Interviewer: The target is large ribosomal subunit protein eL31 from a Candidatus Bathyarchaeota archaeon, possibly just one domain of it.

Target sequence: MSESNEILLSINLTRVKNVPVPDRREVAIRKIREKASKMFKGKNVIISNELNDYIHSNPRRILKGCLKIKAIVEEDEVLLKLP

Starting minibinder sequence: QRRRVRGLYLIVNFLDDPDPVEVEPGDDEEVFVAVLRQLASRDARVNIMAGGQVVAQLESRAADGRFRRMEVDPEADDPEAVAAARRIVAALRQ

A model of the two together, with the target as the first chain:
Amino acid sequence: MSESNEILLSINLTRVKNVPVPDRREVAIRKIREKASKMFKGKNVIISNELNDYIHSNPRRILKGCLKIKAIVEEDEVLLKLP
Amino acid sequence: QRRRVRGLYLIVNFLDDPDPVEVEPGDDEEVFVAVLRQLASRDARVNIMAGGQVVAQLESRAADGRFRRMEVDPEADDPEAVAAARRIVAALRQ
């Protein structure tokens, strides 16, 4: 079965280090949303609970390199989840 | 069977955003082109990549709604990647 509506993104979040530690998780989420919105014009960006939990539970790991995110693209929305 | 673009990915730089996004639309040429068409309406520079090498460079501006530059590097190491990039650029010119 083809999964042609799935796109893998690698988003660099290392600049989140410039944000005060208590705010980093929410700023990371915002940056991910912003990148996806730029990629997928006119689509509602939905961050899966799994991805949200990962970011909130792993604030140091997300700053060590690029974060890989799977985008499942639908007509009016894009779901962001872990690969 | 749909056309394939094996081993290609994108590096996308949006204007005024210092952090590029690496995008892997997959091996389906039609999906790859569709992703690029979404970017054509943005302020971006897009590199089509194969094996870490730039195979093509594209530029778009939101005011234009299209890529205003699309250049394929004929001297890139992977001739299949060069051929695929040429098909992609041809599709975007429609």

Designer: All structures and binding effects here are computed predictions, with no measurements behind them.

Interviewer: What does Q38R/R45T do to the binder?

Designer: Predicted affinity decreases. Gln38, in the binder's first helix, hydrogen-bonds to the backbone of target Lys41. Arginine gives up that bond and lies against target Phe40, with its positive charge near target Lys43, which is probably unfavorable. Binder position 45 has no steady contact either way, though its mutation could contribute.

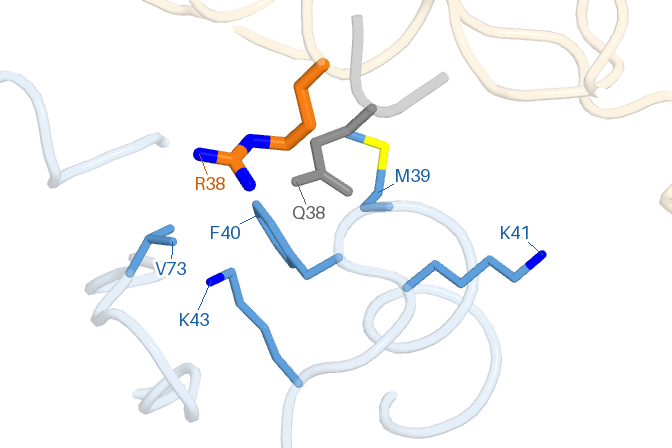
Q38R near target Phe40, Lys41 and Lys43, with the old side chain gray, the new one orange and target residues blue. Each close-up shows one of several predicted models, with close polar atoms joined by dashes; the discussion ignores those that don't recur across predictions.

Interviewer: How about P25F?

Designer: It ranks lower than the starting design, which remains the reference. The binder's loop proline only grazes target Glu6 and Ile7, while phenylalanine rests against Ile7. But binder Arg42 now sits near the like charge of target Lys41, and the loop may also miss proline's rigidity.

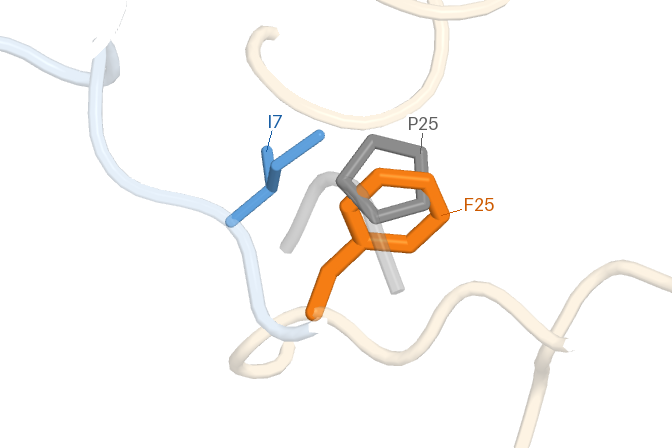
P25F beside target Ile7.

Interviewer: And D19E/P25I?

Designer: Predicted binding is reduced. Binder Asp19, in a loop, lies against target Arg15, forms a salt bridge with it and makes a backbone hydrogen bond to target Lys35. Glutamate keeps all that and adds a salt bridge to target Lys31, while binder Ile25 meets target Ile7. These contacts don't explain the drop, although losing Pro25 is a feature shared with the previous design.

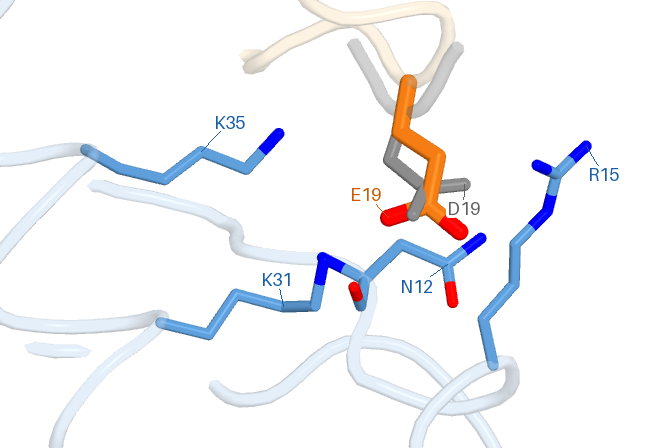
D19E with target Asn12, Arg15, Lys31 and Lys35.

Interviewer: What happens with F14I/V23F?

Designer: It ranks far lower, and the binder cannot be placed on the target with confidence. In the reference, Phe14 on the binder's first strand touches target Lys38 and Met39, and Val23 on its second strand touches target Leu9 and Met39. A ring at 23 may be too bulky, but either mutation could be responsible.

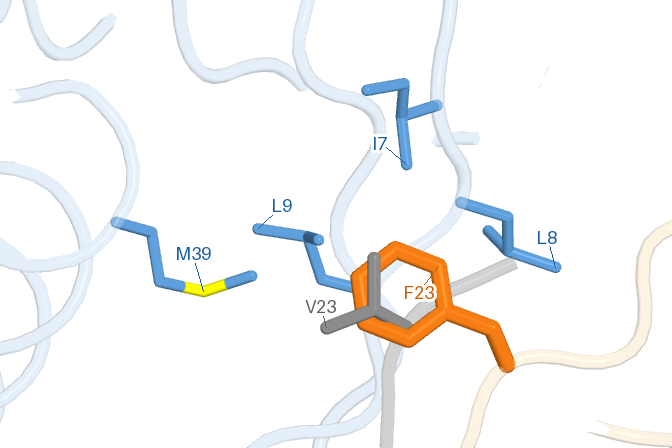
V23F among target Ile7, Leu8, Leu9 and Met39.

Interviewer: What about D19T alone?

Designer: That is expected to hurt. Threonine keeps the backbone bond to target Lys35 and touches target Asn12, but loses both the packing and the salt bridge with Arg15. This suggests that a short, neutral side chain cannot replace the acid facing that arginine.

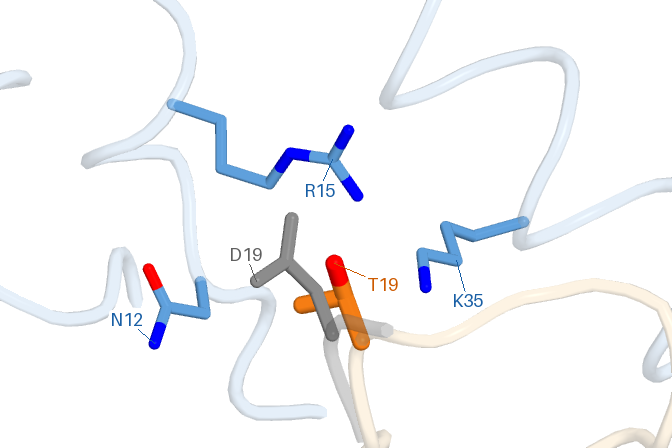
D19T with target Asn12, Arg15 and Lys35.

Interviewer: How does V23A fare?

Designer: Predicted affinity increases, making this the new reference. Where valine presses against target Leu9 and Met39, alanine only brushes those two, Ile7 and Leu8. Meanwhile, binder Val12 and Val21 both gain contact with Met39. My inference is that the smaller side chain lets its neighbors settle against the target.

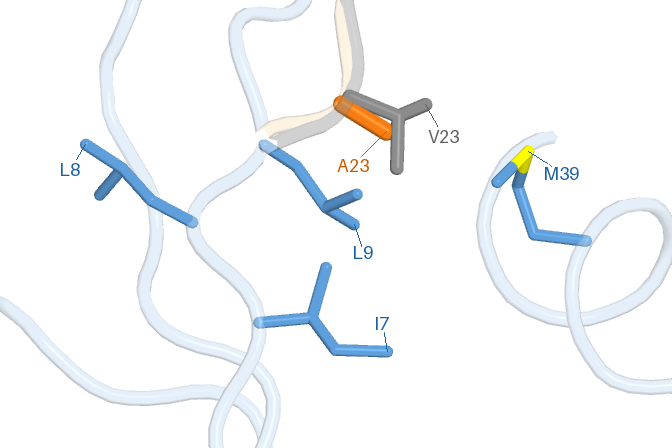
V23A facing target Ile7, Leu8, Leu9 and Met39.

Interviewer: And A23I at that same position?

Designer: Predicted binding is sharply reduced, and no reliable bound arrangement emerges. Alanine's light contacts might look like room to fill, yet alanine ranks above valine, and isoleucine far below alanine. That points to a tight space, and fits the earlier result with phenylalanine. Ala23 stays.

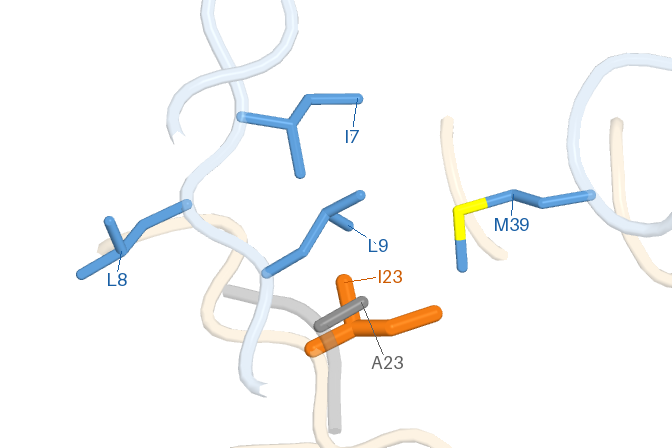
A23I facing target Ile7, Leu8, Leu9 and Met39.

Interviewer: What comes of R2Y/E22R?

Designer: Predicted binding is essentially unchanged, so neither is kept. Binder position 2 has no steady contact before or after. Position 22, on the second strand, pairs backbone to backbone with target Ser10, and arginine preserves that bond while adding some packing there. The pairing doesn't use the side chain, which may be why a charge reversal is tolerated.

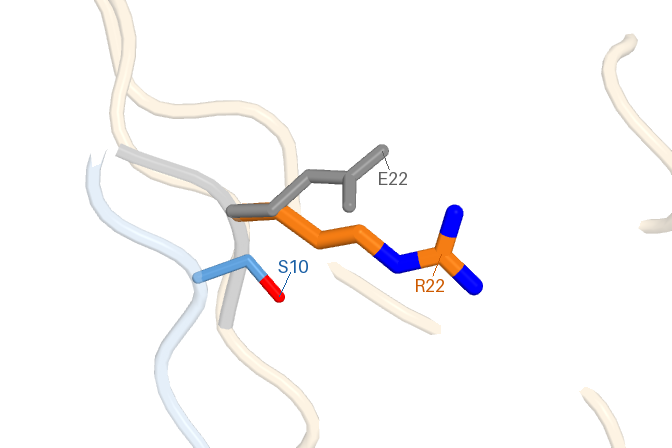
E22R beside target Ser10.

Interviewer: What about E22Q/R42V?

Designer: This design ranks higher and becomes the reference. Binder Gln22 retains the backbone bond to target Ser10. In a binder loop, Arg42 hydrogen-bonds to the backbones of target Ser37 and Lys38 and lies against Lys38 and Lys41; valine keeps only the Lys41 contact. Binder Ser41 gains a backbone hydrogen bond to target Lys41, while binder Asp17 loses its salt bridge to target Lys38 and binder Val21 its contact with target Met39. Removing a positive charge beside lysines could help, but the two mutations aren't separated.

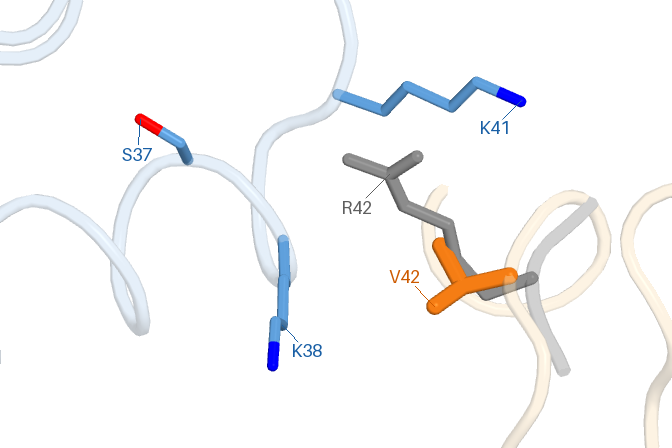
R42V near target Ser37, Lys38 and Lys41.

Interviewer: How does D16E/D19N compare?

Designer: Predicted affinity falls. Binder Asp16 has a salt bridge to target Lys38 that glutamate doesn't maintain, although binder Asp17 picks one up. Asn19 keeps the backbone bond to target Lys35 but loses target Arg15, as does binder Pro18. Asparagine is roughly aspartate's shape without the charge, so the charge seems to matter, though position 16 may share the cost.

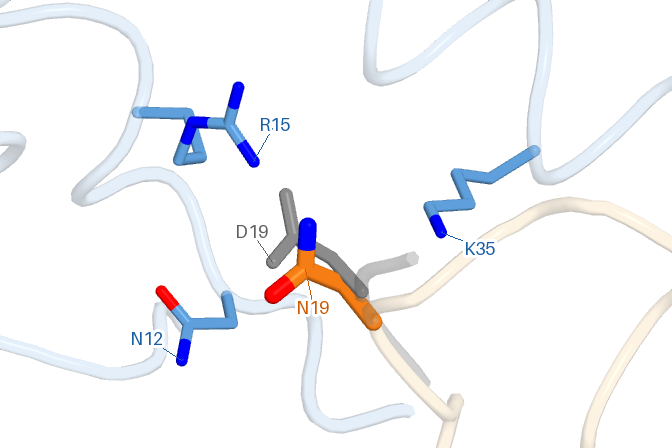
D19N with target Asn12, Arg15 and Lys35.

Interviewer: And Q38M/D64E?

Designer: It ranks about level with the reference, which stays as it is. Binder Gln38 now only skims the target around Phe40, and methionine settles against that ring. Binder position 64 has no steady contact in either form. Elsewhere, salt bridges form to target Lys38 and Lys68 and binder Val12 loses target Met39, with no clear net effect.

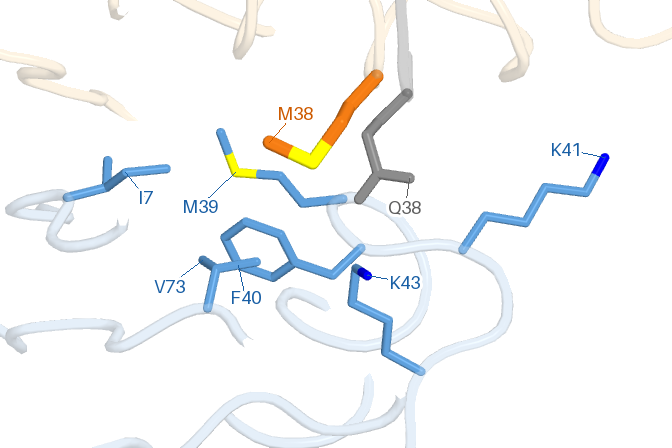
Q38M near target Met39, Phe40, Lys41 and Lys43.

Interviewer: What does D17N/E24I do?

Designer: Predicted affinity decreases steeply. In the binder's loop, the Asp17 salt bridge with target Lys35 becomes a neutral hydrogen bond. On the second strand, Ile24 keeps glutamate's backbone bond and packing with target Leu8, but cannot form the salt bridge to target Lys68 seen in some designs. Binder Val12 and Pro18 also lose their contacts with target Met39 and Arg15, respectively. Removing two acids from a positively charged surface is a plausible cause.

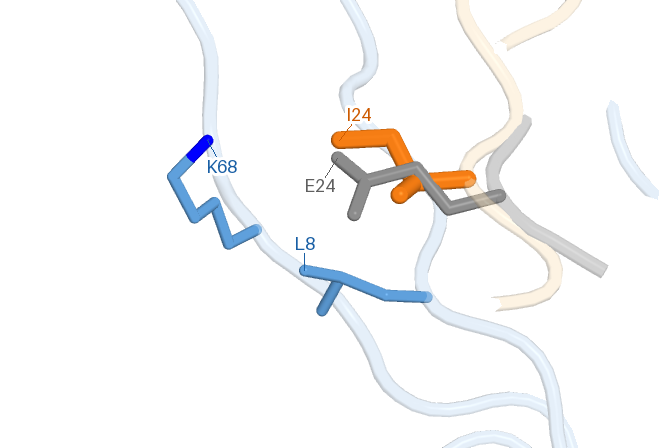
E24I beside target Leu8 and Lys68.

Interviewer: What about D19W/L39F?

Designer: The pair is expected to hurt. Binder Trp19 lies against target Asn12 and Arg15 and keeps the backbone bond to Lys35, but the Arg15 salt bridge is gone. In the binder's first helix, Phe39 touches target Met39 just as leucine does, while nearby Ser41 loses its bond to target Lys41. Binder Val21 gains packing and Asp17 a salt bridge, apparently without making up the difference.

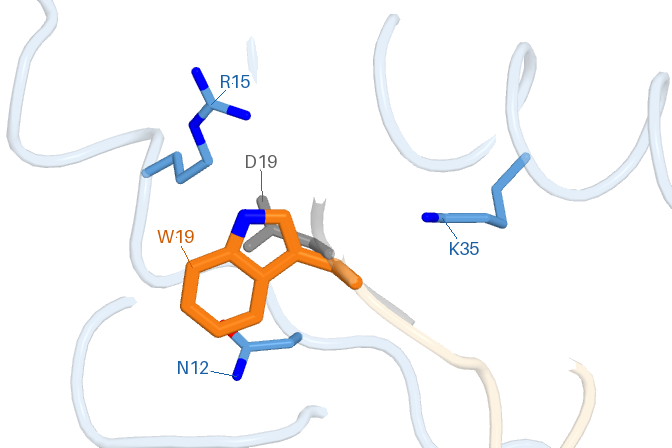
D19W with target Asn12, Arg15 and Lys35.

Interviewer: How does F14L/D28R turn out?

Designer: Predicted binding is improved, and both mutations enter the reference. Binder Leu14 touches target Lys38 and Met39, as phenylalanine does, and loop position 28 has no steady contact either way. Binder Val21 gains target Leu9 and Met39, and binder Glu24 forms a salt bridge with target Lys68. In exchange, binder Val12 loses Met39 and binder Asp16 loses Lys38. The smaller leucine may let the strands sit better, but Arg28 could contribute indirectly.

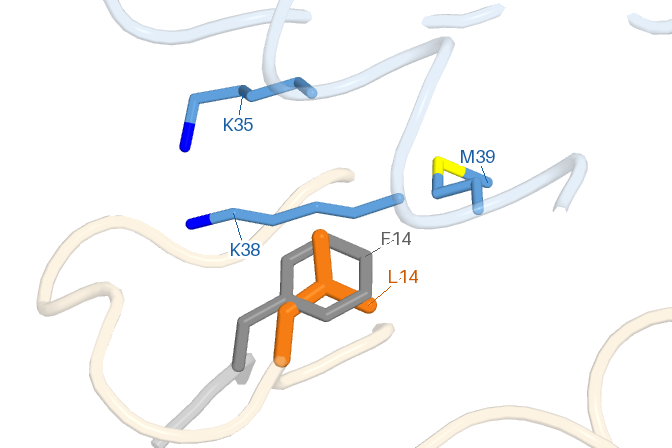
F14L against target Lys35, Lys38 and Met39.

Interviewer: And D17N/L39F?

Designer: It ranks lower, so both are dropped. Binder Asn17 hydrogen-bonds to target Lys35 and touches both Lys35 and Lys38, but forfeits the salt bridge. Binder Phe39 reaches target Phe40 as well as Met39, yet binder Ser41 loses its backbone bond, as in the other design with L39F. The lost charge and the larger ring are both plausible causes.

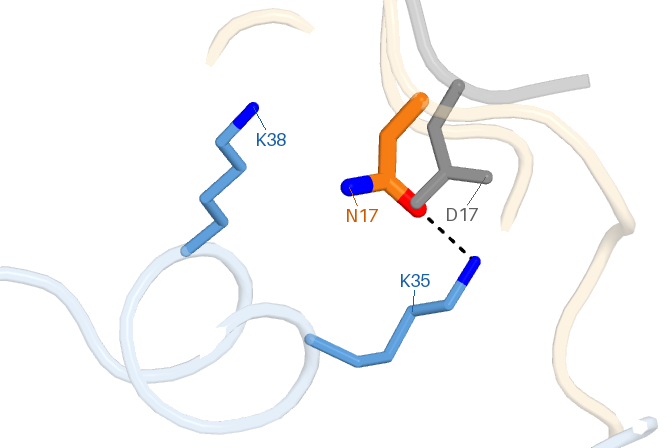
D17N near target Lys35 and Lys38.

Interviewer: What happens with P18W/V21W?

Designer: Predicted binding is greatly reduced, leaving no trustworthy model of the complex. In the reference, binder Pro18 rests against target Arg15, and binder Val21 nestles among target Leu9, Lys35 and Met39. Tryptophan probably overfills the space at 21, though replacing the loop proline could also be disruptive.

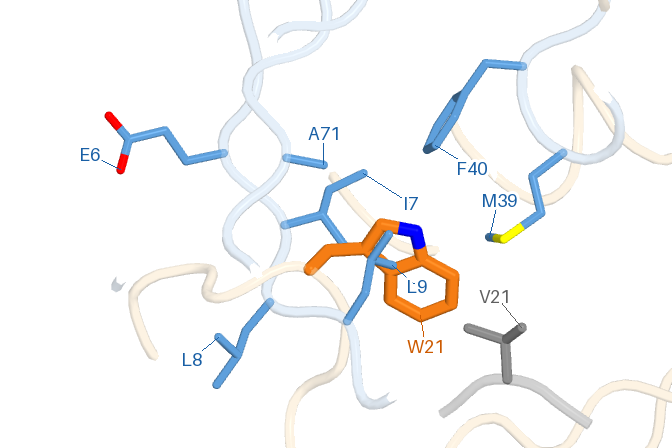
V21W, with the variant laid onto the earlier design's pose, near target Ile7, Leu9, Met39 and Phe40.

Interviewer: Which design is best overall?

Designer: The one carrying F14L/E22Q/V23A/D28R/R42V. It ranks far higher than the start, and its interface is predicted with confidence.

Final sequence: QRRRVRGLYLIVNLLDDPDPVQAEPGDREEVFVAVLRQLASVDARVNIMAGGQVVAQLESRAADGRFRRMEVDPEADDPEAVAAARRIVAALRQ

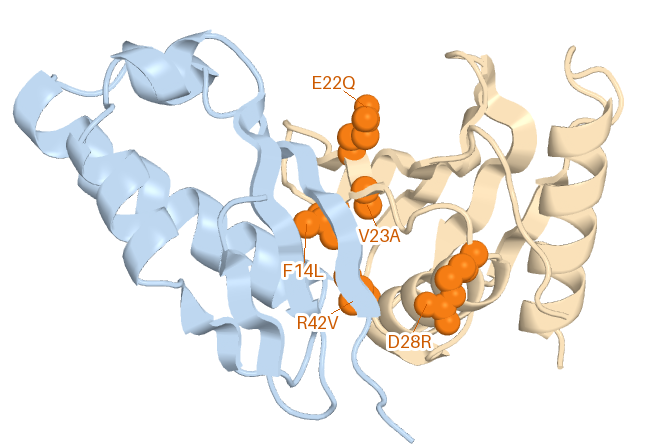
The whole final complex, with the target pale blue, the binder pale orange and side chains that differ from the start as orange spheres.

Interviewer: So what does this target want from a binder?

Designer: The predictions favor a binder strand paired with the target's, through backbone bonds from positions 22 and 24 to target Ser10 and Leu8. Position 22 tolerates varied polar side chains. Beside that pairing, they favor modest hydrophobic residues: binder Leu14, Val21 and Leu39 around target Met39, Val35 against target Ile7, and a small alanine at 23.

Around this core, they favor binder acids facing the target's positive charges: Asp17 at Lys35, Asp19 at Arg15 and Glu24 at Lys68. Near target Phe40 and Lys41, the best design uses neutral Gln38, Ser41 and Val42.

The predictions argue against bulk at binder position 23, replacing Pro25 or removing those acids. Large rings at 21 and 39 and arginine at 38 also look unfavorable, although each appears only alongside another mutation.